User: A methionine just past the end of a helix sits in a largely helical site on my target, an ASCH domain-containing protein from a viral metagenome.

The target sequence is: MSKLKIYKQALRSFIVTSRFNTETWSENKRFRERNPSIHCIYGSPDPVKREIPIDTPLFVLEMNNDTNQIIGIGLIQNRPSKNNYRIYSDGNYNRYKYVGHQHIMREDMTEEEEQIMQVFDILCFKGNRHMKRGQGLKAFPIETLFRCSIRMDLVKFVADMFEKRQLKNENI

The starting minibinder, 68 residues long, is: MKKLTKEEAKKIIREFLKKNPGKNSKALLNGDPEIRKERDEILEILAEFQGEVFIDAFQEVREEEKKK

Computed backbone of the complex, before any changes:
Amino acid sequence: MSKLKIYKQALRSFIVTSRFNTETWSENKRFRERNPSIHCIYGSPDPVKREIPIDTPLFVLEMNNDTNQIIGIGLIQNRPSKNNYRIYSDGNYNRYKYVGHQHIMREDMTEEEEQIMQVFDILCFKGNRHMKRGQGLKAFPIETLFRCSIRMDLVKFVADMFEKRQLKNENI
Amino acid sequence: MKKLTKEEAKKIIREFLKKNPGKNSKALLNGDPEIRKERDEILEILAEFQGEVFIDAFQEVREEEKKK
């Protein structure tokens, strides 16, 4: 069994991307301001990849295609909301909505976390594996995560970002 | 231009990381024209090696700083 296949089989959470421009990010932010229990929300025309089990944690890199920068990271479960949220004034083009209750803005990241976000800026926006095209939630390339994992497990790094903030809030 | 080995690319990235430690590195990479030149070289390496070399260099520098 290849090392890549072993890595894929061991994954318990996934990194995905969502594409915004300045206008759609502003609309998303205003929606969340009006709905403060919703910390992040993403639309998709299709369910996330069938190979990812329902309720699997997804870490969403929020891409701004106007600035070529990650805005922040949301945490959702792989389960579409039953509510028919209307986020954007131009109607709902995406059938599935995913909501989350944990979100990390880029300006609130630590110095080390910011450095890793700059790696993601480059991987998401540059080169032949960029993630700028398409609609909805798309998985970040697993092979890229695997090649980096020789030195650093990026999925675990992002998971730890949320875990330490959750422990601070819970006190238990 | 000429093809870099992983070792040559890692040396370039290590030197960049040592010169640009820091808080708010996003502003440093986007604001200063001289840092812009270094950033463009780093971007070419990342495109060629898909982040593998950057993360390798990043961890080496981090480990070296923990020894101090």

Advisor: Every structure here is computed, and every gain or loss is an estimate rather than a measurement. Each design is compared with the reference, the best one so far. Swapped residues belong to the binder, and the partners they touch belong to the target.

User: Ser25 rests against Gln118, while Glu48 has no steady partner. Would I regret ordering Ser25Ala/Glu48Pro?

Advisor: No, predicted binding improves, and this becomes the reference. The pose shifts, Ala25 meets Glu114, and binder Leu17 and Leu29 reach Gln115 and Glu107. Pro48 makes no lasting contact but may stiffen its loop. Either swap could be responsible.

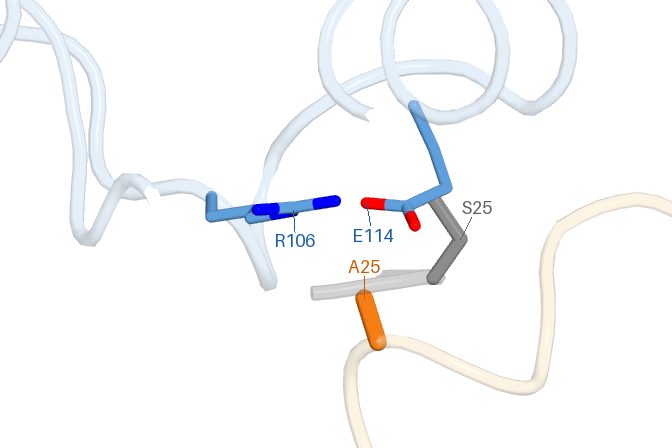
Ser25Ala near Arg106 and Glu114, with the old binder laid onto the new pose, the old side chain gray, the new one orange and target residues blue. Each close-up shows one of several predicted models, with close polar atoms joined by dashes; the description keeps to bonds found in a majority of the models.

User: Asn24 has no stable contact. What happens with Asn24Ile?

Advisor: Predicted binding weakens, so the reference stays. Ile24 finds no partner either, and the contacts don't explain the loss.

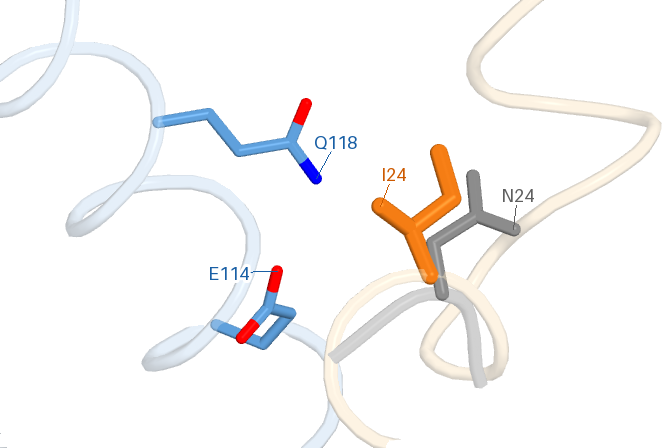
Asn24Ile with target Glu114 and Gln118.

User: Arg36 grazes Thr67, Leu43 lies against Ile122 and Lys126, and Ala47 touches Lys126. Does Arg36Asn/Leu43Asn/Ala47Gln destabilize the association?

Advisor: Yes, greatly, in the prediction. No reliable pose emerges. Losing leucine's nonpolar cover over Ile122 is a plausible cause, though it isn't isolated.

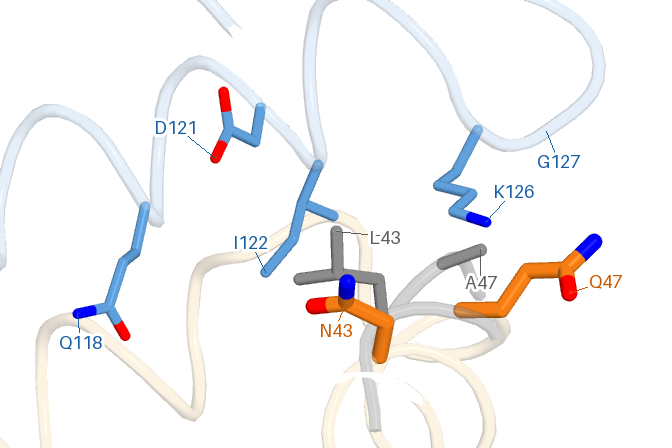
Leu43Asn and Ala47Gln near target Ile122 and Lys126.

User: Glu52 forms salt bridges with Arg147 and Arg151. Is Arg36Lys/Glu52Ser, which also changes that light Thr67 contact, worth pursuing?

Advisor: No, it is predicted to bind far worse, and its placement is uncertain. Serine cannot offset two positive charges, making it the likelier culprit.

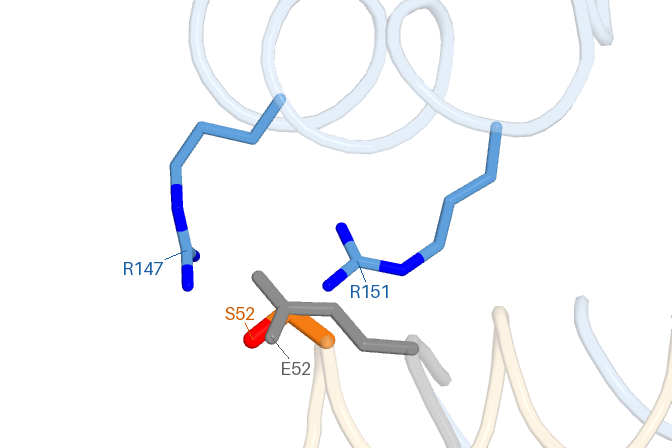
Glu52Ser laid onto the earlier pose, with target Arg147 and Arg151.

User: Leu17 touches Gln115, and Arg39 pairs with Asp121 while sitting near the like-charged Arg106. Would I regret Leu17Ser/Arg39Gln?

Advisor: Probably, as predicted binding falls sharply, with no dependable pose. Glutamine gives up the salt bridge, and serine may loosen the binder's own helix packing.

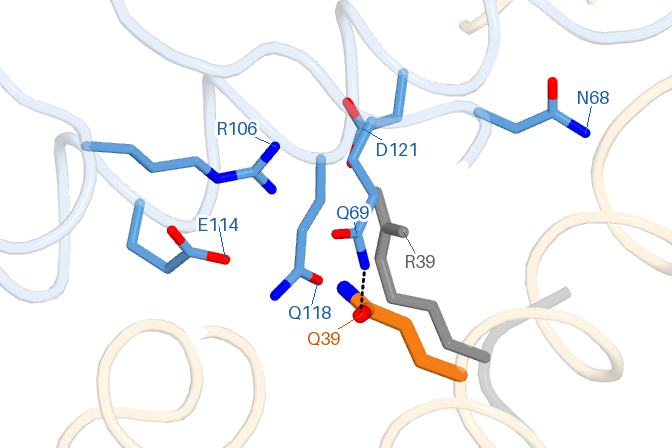
Arg39Gln near target Arg106, Gln118 and Asp121.

User: Phe54 lies across Gln115, Gln118, Val119 and Ile122. What does Phe54Tyr do?

Advisor: It improves predicted binding and becomes the reference. Tyr54 keeps all four partners and adds a hydrogen bond to Gln115. A ring with a polar tip seems to suit this nonpolar patch edged by glutamines.

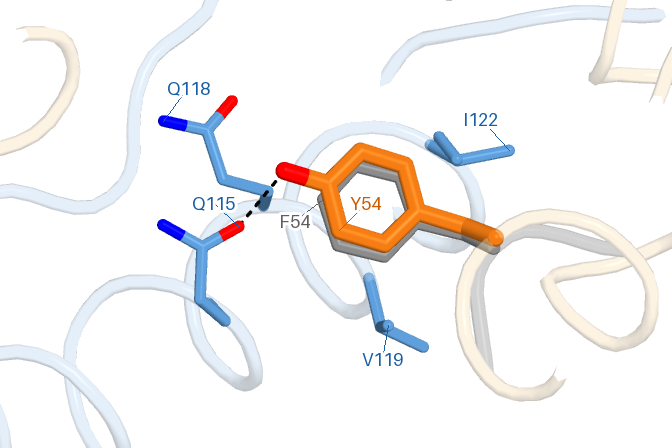
Phe54Tyr with target Gln115, Gln118, Val119 and Ile122.

User: Ala47 touches Lys126, and Phe58 leans on Glu112 and Gln115. Is the complex less stable with Ala47Thr/Phe58Gln?

Advisor: Yes, its predicted stability is much lower, and no convincing arrangement appears. Glutamine lacks the ring's broad packing face, and branched threonine may sit poorly in the helix.

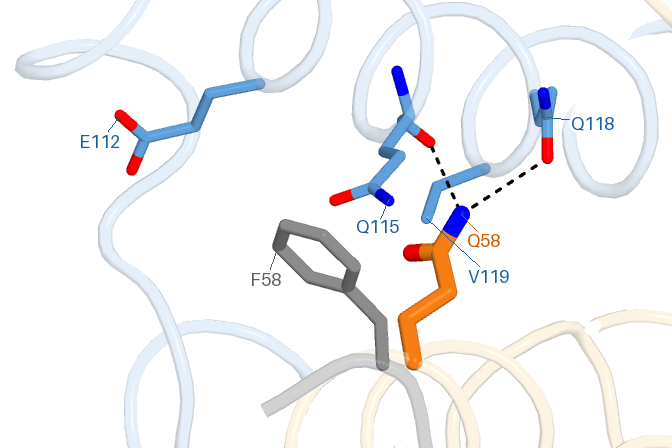
Phe58Gln near target Glu112, Gln115 and Val119.

User: Asn24 now brushes Glu114, Gln115 and Gln118, Leu28 brushes Gln69, Glu114 and Gln118, and Arg62 pairs with Glu112. Is Asn24Ile/Leu28Tyr/Arg62Lys worth pursuing?

Advisor: Yes, it is predicted to bind better and takes over as the reference. Tyr28 settles against Gln69, Arg106 and Glu114, Ile24 meets Gln118, and Lys62 keeps the salt bridge. Since Asn24Ile alone hurt earlier, the larger ring at 28 is an appealing but unproven explanation.

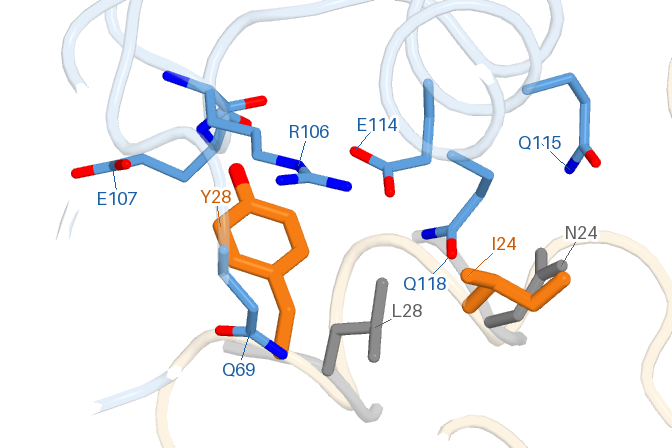
Leu28Tyr and Asn24Ile near target Gln69, Arg106, Glu114 and Gln118.

User: Tyr28 has those three partners, Arg39 bonds to Gln118 and Asp121, and Tyr54 to Gln115. Would Tyr28Leu/Arg39Lys/Tyr54Phe be an order to regret?

Advisor: Probably. Predicted binding drops steeply, and the binder cannot be placed reliably. Leu28 and Phe54 both appeared in earlier references, so lysine's shorter reach may matter, on top of losing both tyrosines.

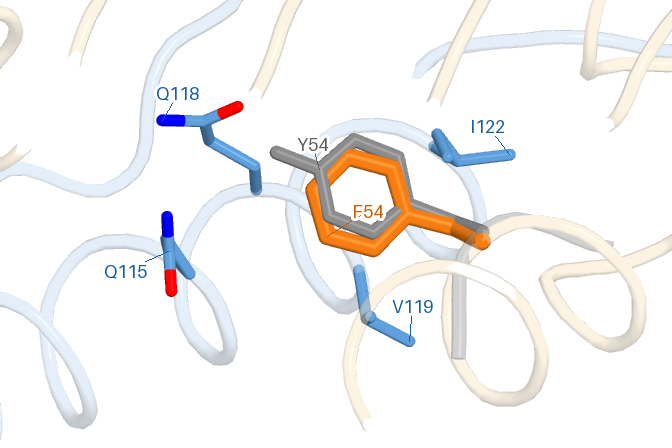
Tyr54Phe with target Gln115, Gln118, Val119 and Ile122.

User: Lys6 sits near the like-charged Arg151, Ile24 touches Gln118, and Arg39 holds Gln118 and Asp121. What happens with Lys6Val/Ile24Ala/Arg39Asn?

Advisor: Predicted binding gets much weaker, without a trustworthy pose. Any relief from removing Lys6's charge may be outweighed by shortening two side chains that met Gln118.

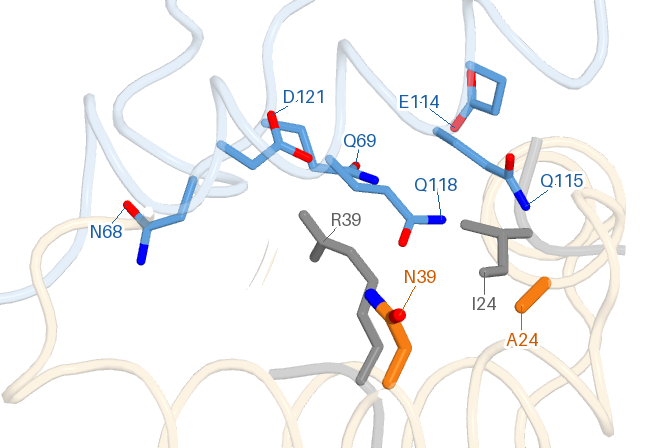
Arg39Asn and Ile24Ala near target Gln118 and Asp121.

User: Gly51 skims Val119 and Leu123, and Phe58 rests on Glu112 and Gln115. Does Gly51Phe/Phe58Tyr make the association less stable?

Advisor: Yes, far less by prediction, and the pose is unresolved. Glycine may mark an approach too close for a ring, although the added hydroxyl at 58 could also interfere.

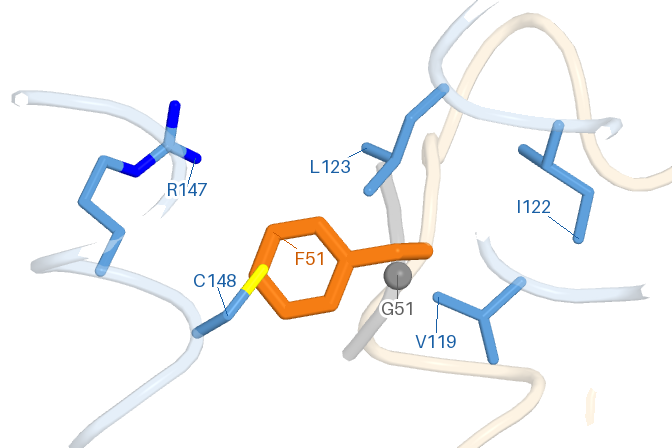
Gly51Phe near target Val119, Leu123 and Cys148.

User: Gly22 only just reaches Glu111, and Asp40 has no regular partner. Should I pursue Gly22Asn/Asp40Trp?

Advisor: No, it is expected to bind far worse. Asn22 contacts Glu111 and Trp40 reaches Asn68 and Lys126, but binder Ile24, Tyr28 and Gln50 let go of Gln118, Arg106 and Leu123, respectively. The new contacts may come at the expense of the overall fit.

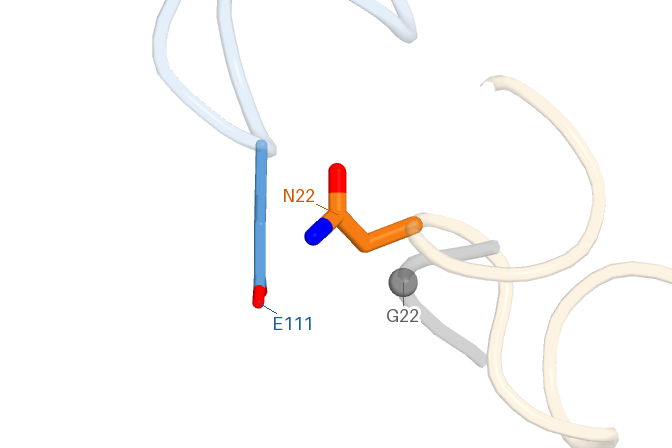
Gly22Asn with target Glu111.

User: Leu4, Pro21 and Asp40 all lack steady contacts. Would I regret Leu4Tyr/Pro21Lys/Asp40Glu?

Advisor: No, predicted binding improves greatly, making this the reference. Glu40 forms a salt bridge with Lys126, plausibly through its extra length. Tyr4 and Lys21 make no lasting contact, but the backbone of binder Lys23 and Ile24 now hydrogen-bonds to Glu111, perhaps because removing proline frees the loop. No single swap can take the credit.

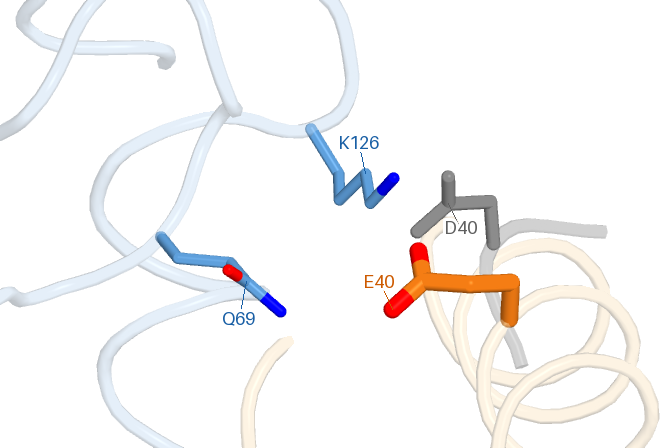
Asp40Glu with target Gln69 and Lys126.

User: Glu40 pairs with Lys126, Tyr54 covers Gln115, Gln118 and Val119, and Phe58 covers Glu112, Gln115, Ile116 and Met152. What follows from Glu40Thr/Tyr54Ser/Phe58His?

Advisor: A large predicted loss of binding, with no credible pose. A salt bridge and much of the nonpolar cover go together, which probably leaves too little to anchor the binder.

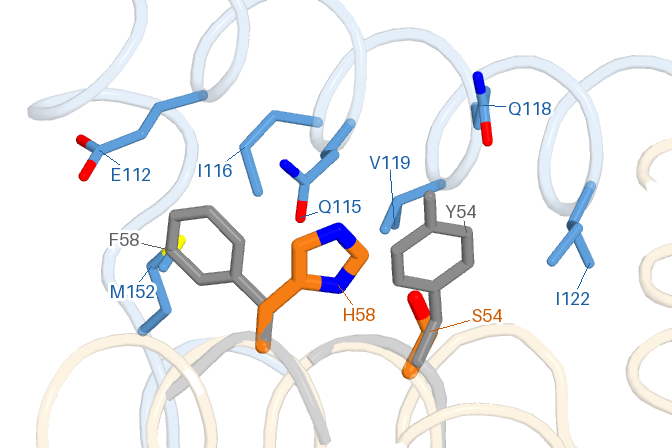
Phe58His and Tyr54Ser laid onto the earlier pose, near target Gln115, Ile116, Val119 and Met152.

User: Leu46 touches Ile122, and Gln50 hydrogen-bonds to Arg129 and Arg147. Does Leu46Ile/Gln50Glu destabilize the complex?

Advisor: Yes, markedly, in the model. Yet Ile46 keeps its contact and Glu50 forms salt bridges with both arginines. Binder Ala25 and Leu43 lose their packing with Glu111 and Gln118, but the contacts don't readily explain so large a drop.

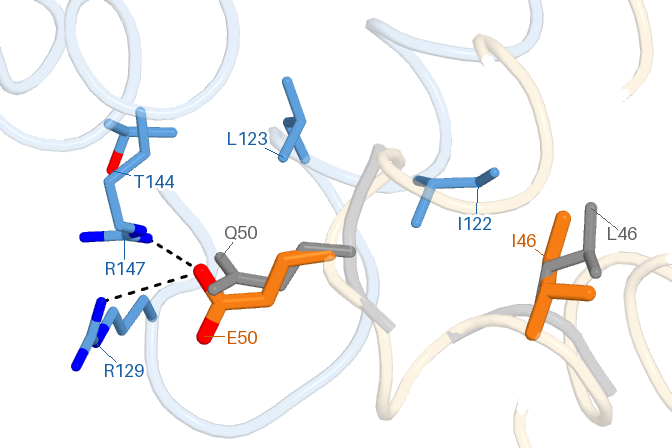
Gln50Glu and Leu46Ile near target Ile122, Arg129 and Arg147.

User: Tyr28 bonds to the Ile70 backbone and lies against Arg106, Glu107 and Glu114. Leu43 touches Gln118 and Ile122, and Ala47 touches Lys126. Is Tyr28Leu/Leu43Gly/Ala47Gly worth following up?

Advisor: No, it is predicted to bind far worse. All three replacements merely graze the target, and the backbone bonds to Glu111 vanish. Smaller side chains probably leave gaps, and two glycines may weaken their helix.

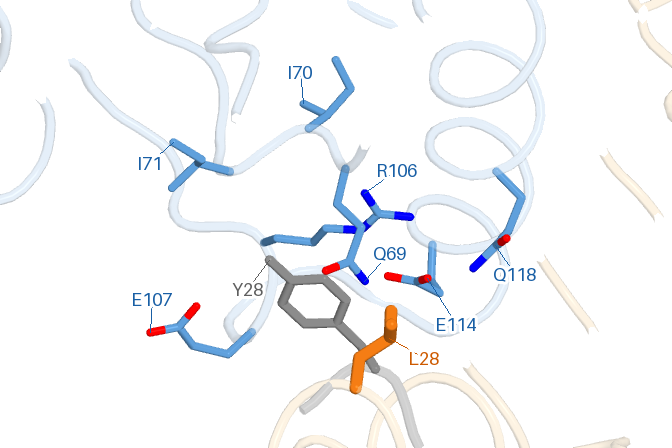
Tyr28Leu near target Ile70, Arg106, Glu107 and Glu114.

User: Arg39 rests on Gln118, Tyr54 bonds to it while covering Gln115 and Val119, and Asp56 pairs with Arg151. Would I regret Arg39His/Tyr54Thr/Asp56Gly?

Advisor: Probably, since predicted binding is much poorer. The pose shifts and the backbone bonds to Glu111 break. His39 bonds to Asp121, but Thr54 touches only Val119 and Ile122, and Gly56 hardly reaches Arg151. Losing both a ring and a charge pair likely outweighs the new bond.

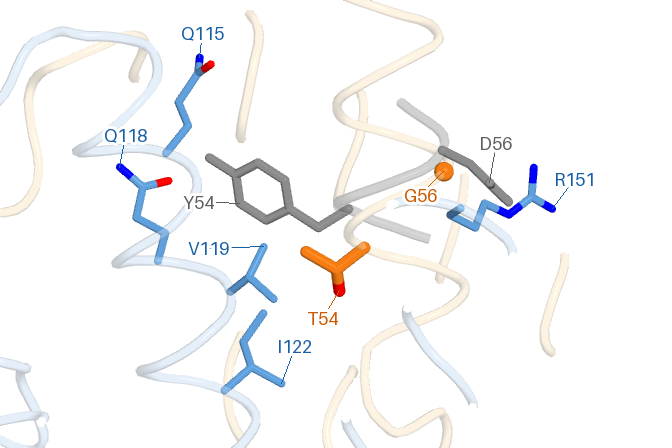
Tyr54Thr and Asp56Gly near target Val119, Ile122 and Arg151.

User: Tyr28 bonds to the Ile70 backbone, Glu44 pairs with Lys126, and Leu46 touches Ile122. What happens with Tyr28Phe/Glu44Ile/Leu46Asn?

Advisor: Predicted binding weakens. Phe28 lies against Gln69, Arg106 and Glu114 but cannot make the hydrogen bond, Ile44 loses Lys126, and Asn46 stays on Ile122. The two missing polar links may account for the decline.

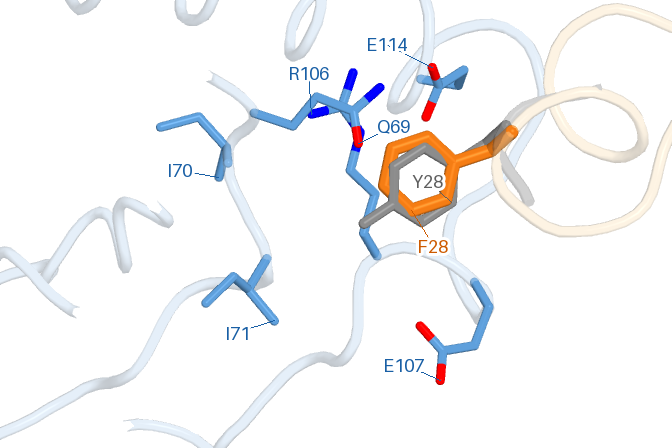
Tyr28Phe near target Gln69, Ile70, Arg106 and Glu114.

User: Which design comes out best, and what does this target want?

Advisor: The Leu4Tyr/Pro21Lys/Asp40Glu design, which also carries Asn24Ile/Ser25Ala/Leu28Tyr/Glu48Pro/Phe54Tyr/Arg62Lys. It is predicted to bind far better than the start, with a confidently modelled interface.

Its sequence is: MKKYTKEEAKKIIREFLKKNKGKIAKAYLNGDPEIRKEREEILEILAPFQGEVYIDAFQEVKEEEKKK

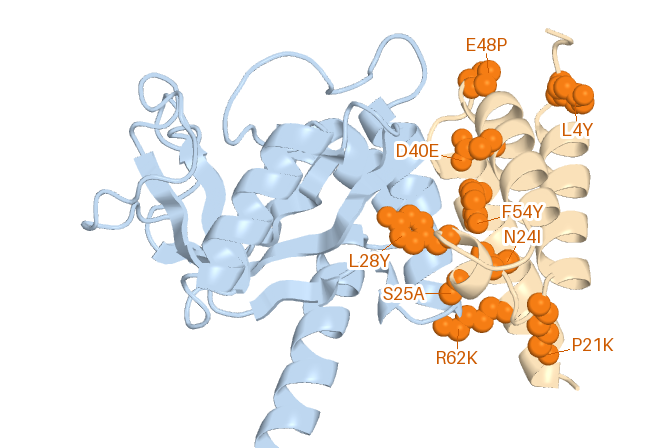
The final complex, with the target pale blue, the binder pale orange and side chains that differ from the start as orange spheres.

The predictions favor nonpolar cover over target Ile116, Val119, Ile122 and Met152, supplied by binder Leu43, Leu46, Tyr54, Ile55 and Phe58. Tyrosine at 54, able to bond to a neighboring glutamine, is the only gain traced to a single swap. They also favor tyrosine at 28, reaching the target's Ile70 backbone, and binder backbone at 23 to 25 bonding to Glu111.

Around the edge, they favor binder acids at 40 and 44 for Lys126, acids at 52 and 56 for Arg151, a positive charge at 62 for Glu112, and glutamine at 50 for Arg129 and Arg147.

They disfavor shrinking the rings or Leu43, adding bulk at 47 or 51, and replacing Arg39 or Phe58, though all these warnings come from combined swaps. Extra contacts, even salt bridges, do not guarantee better predicted binding.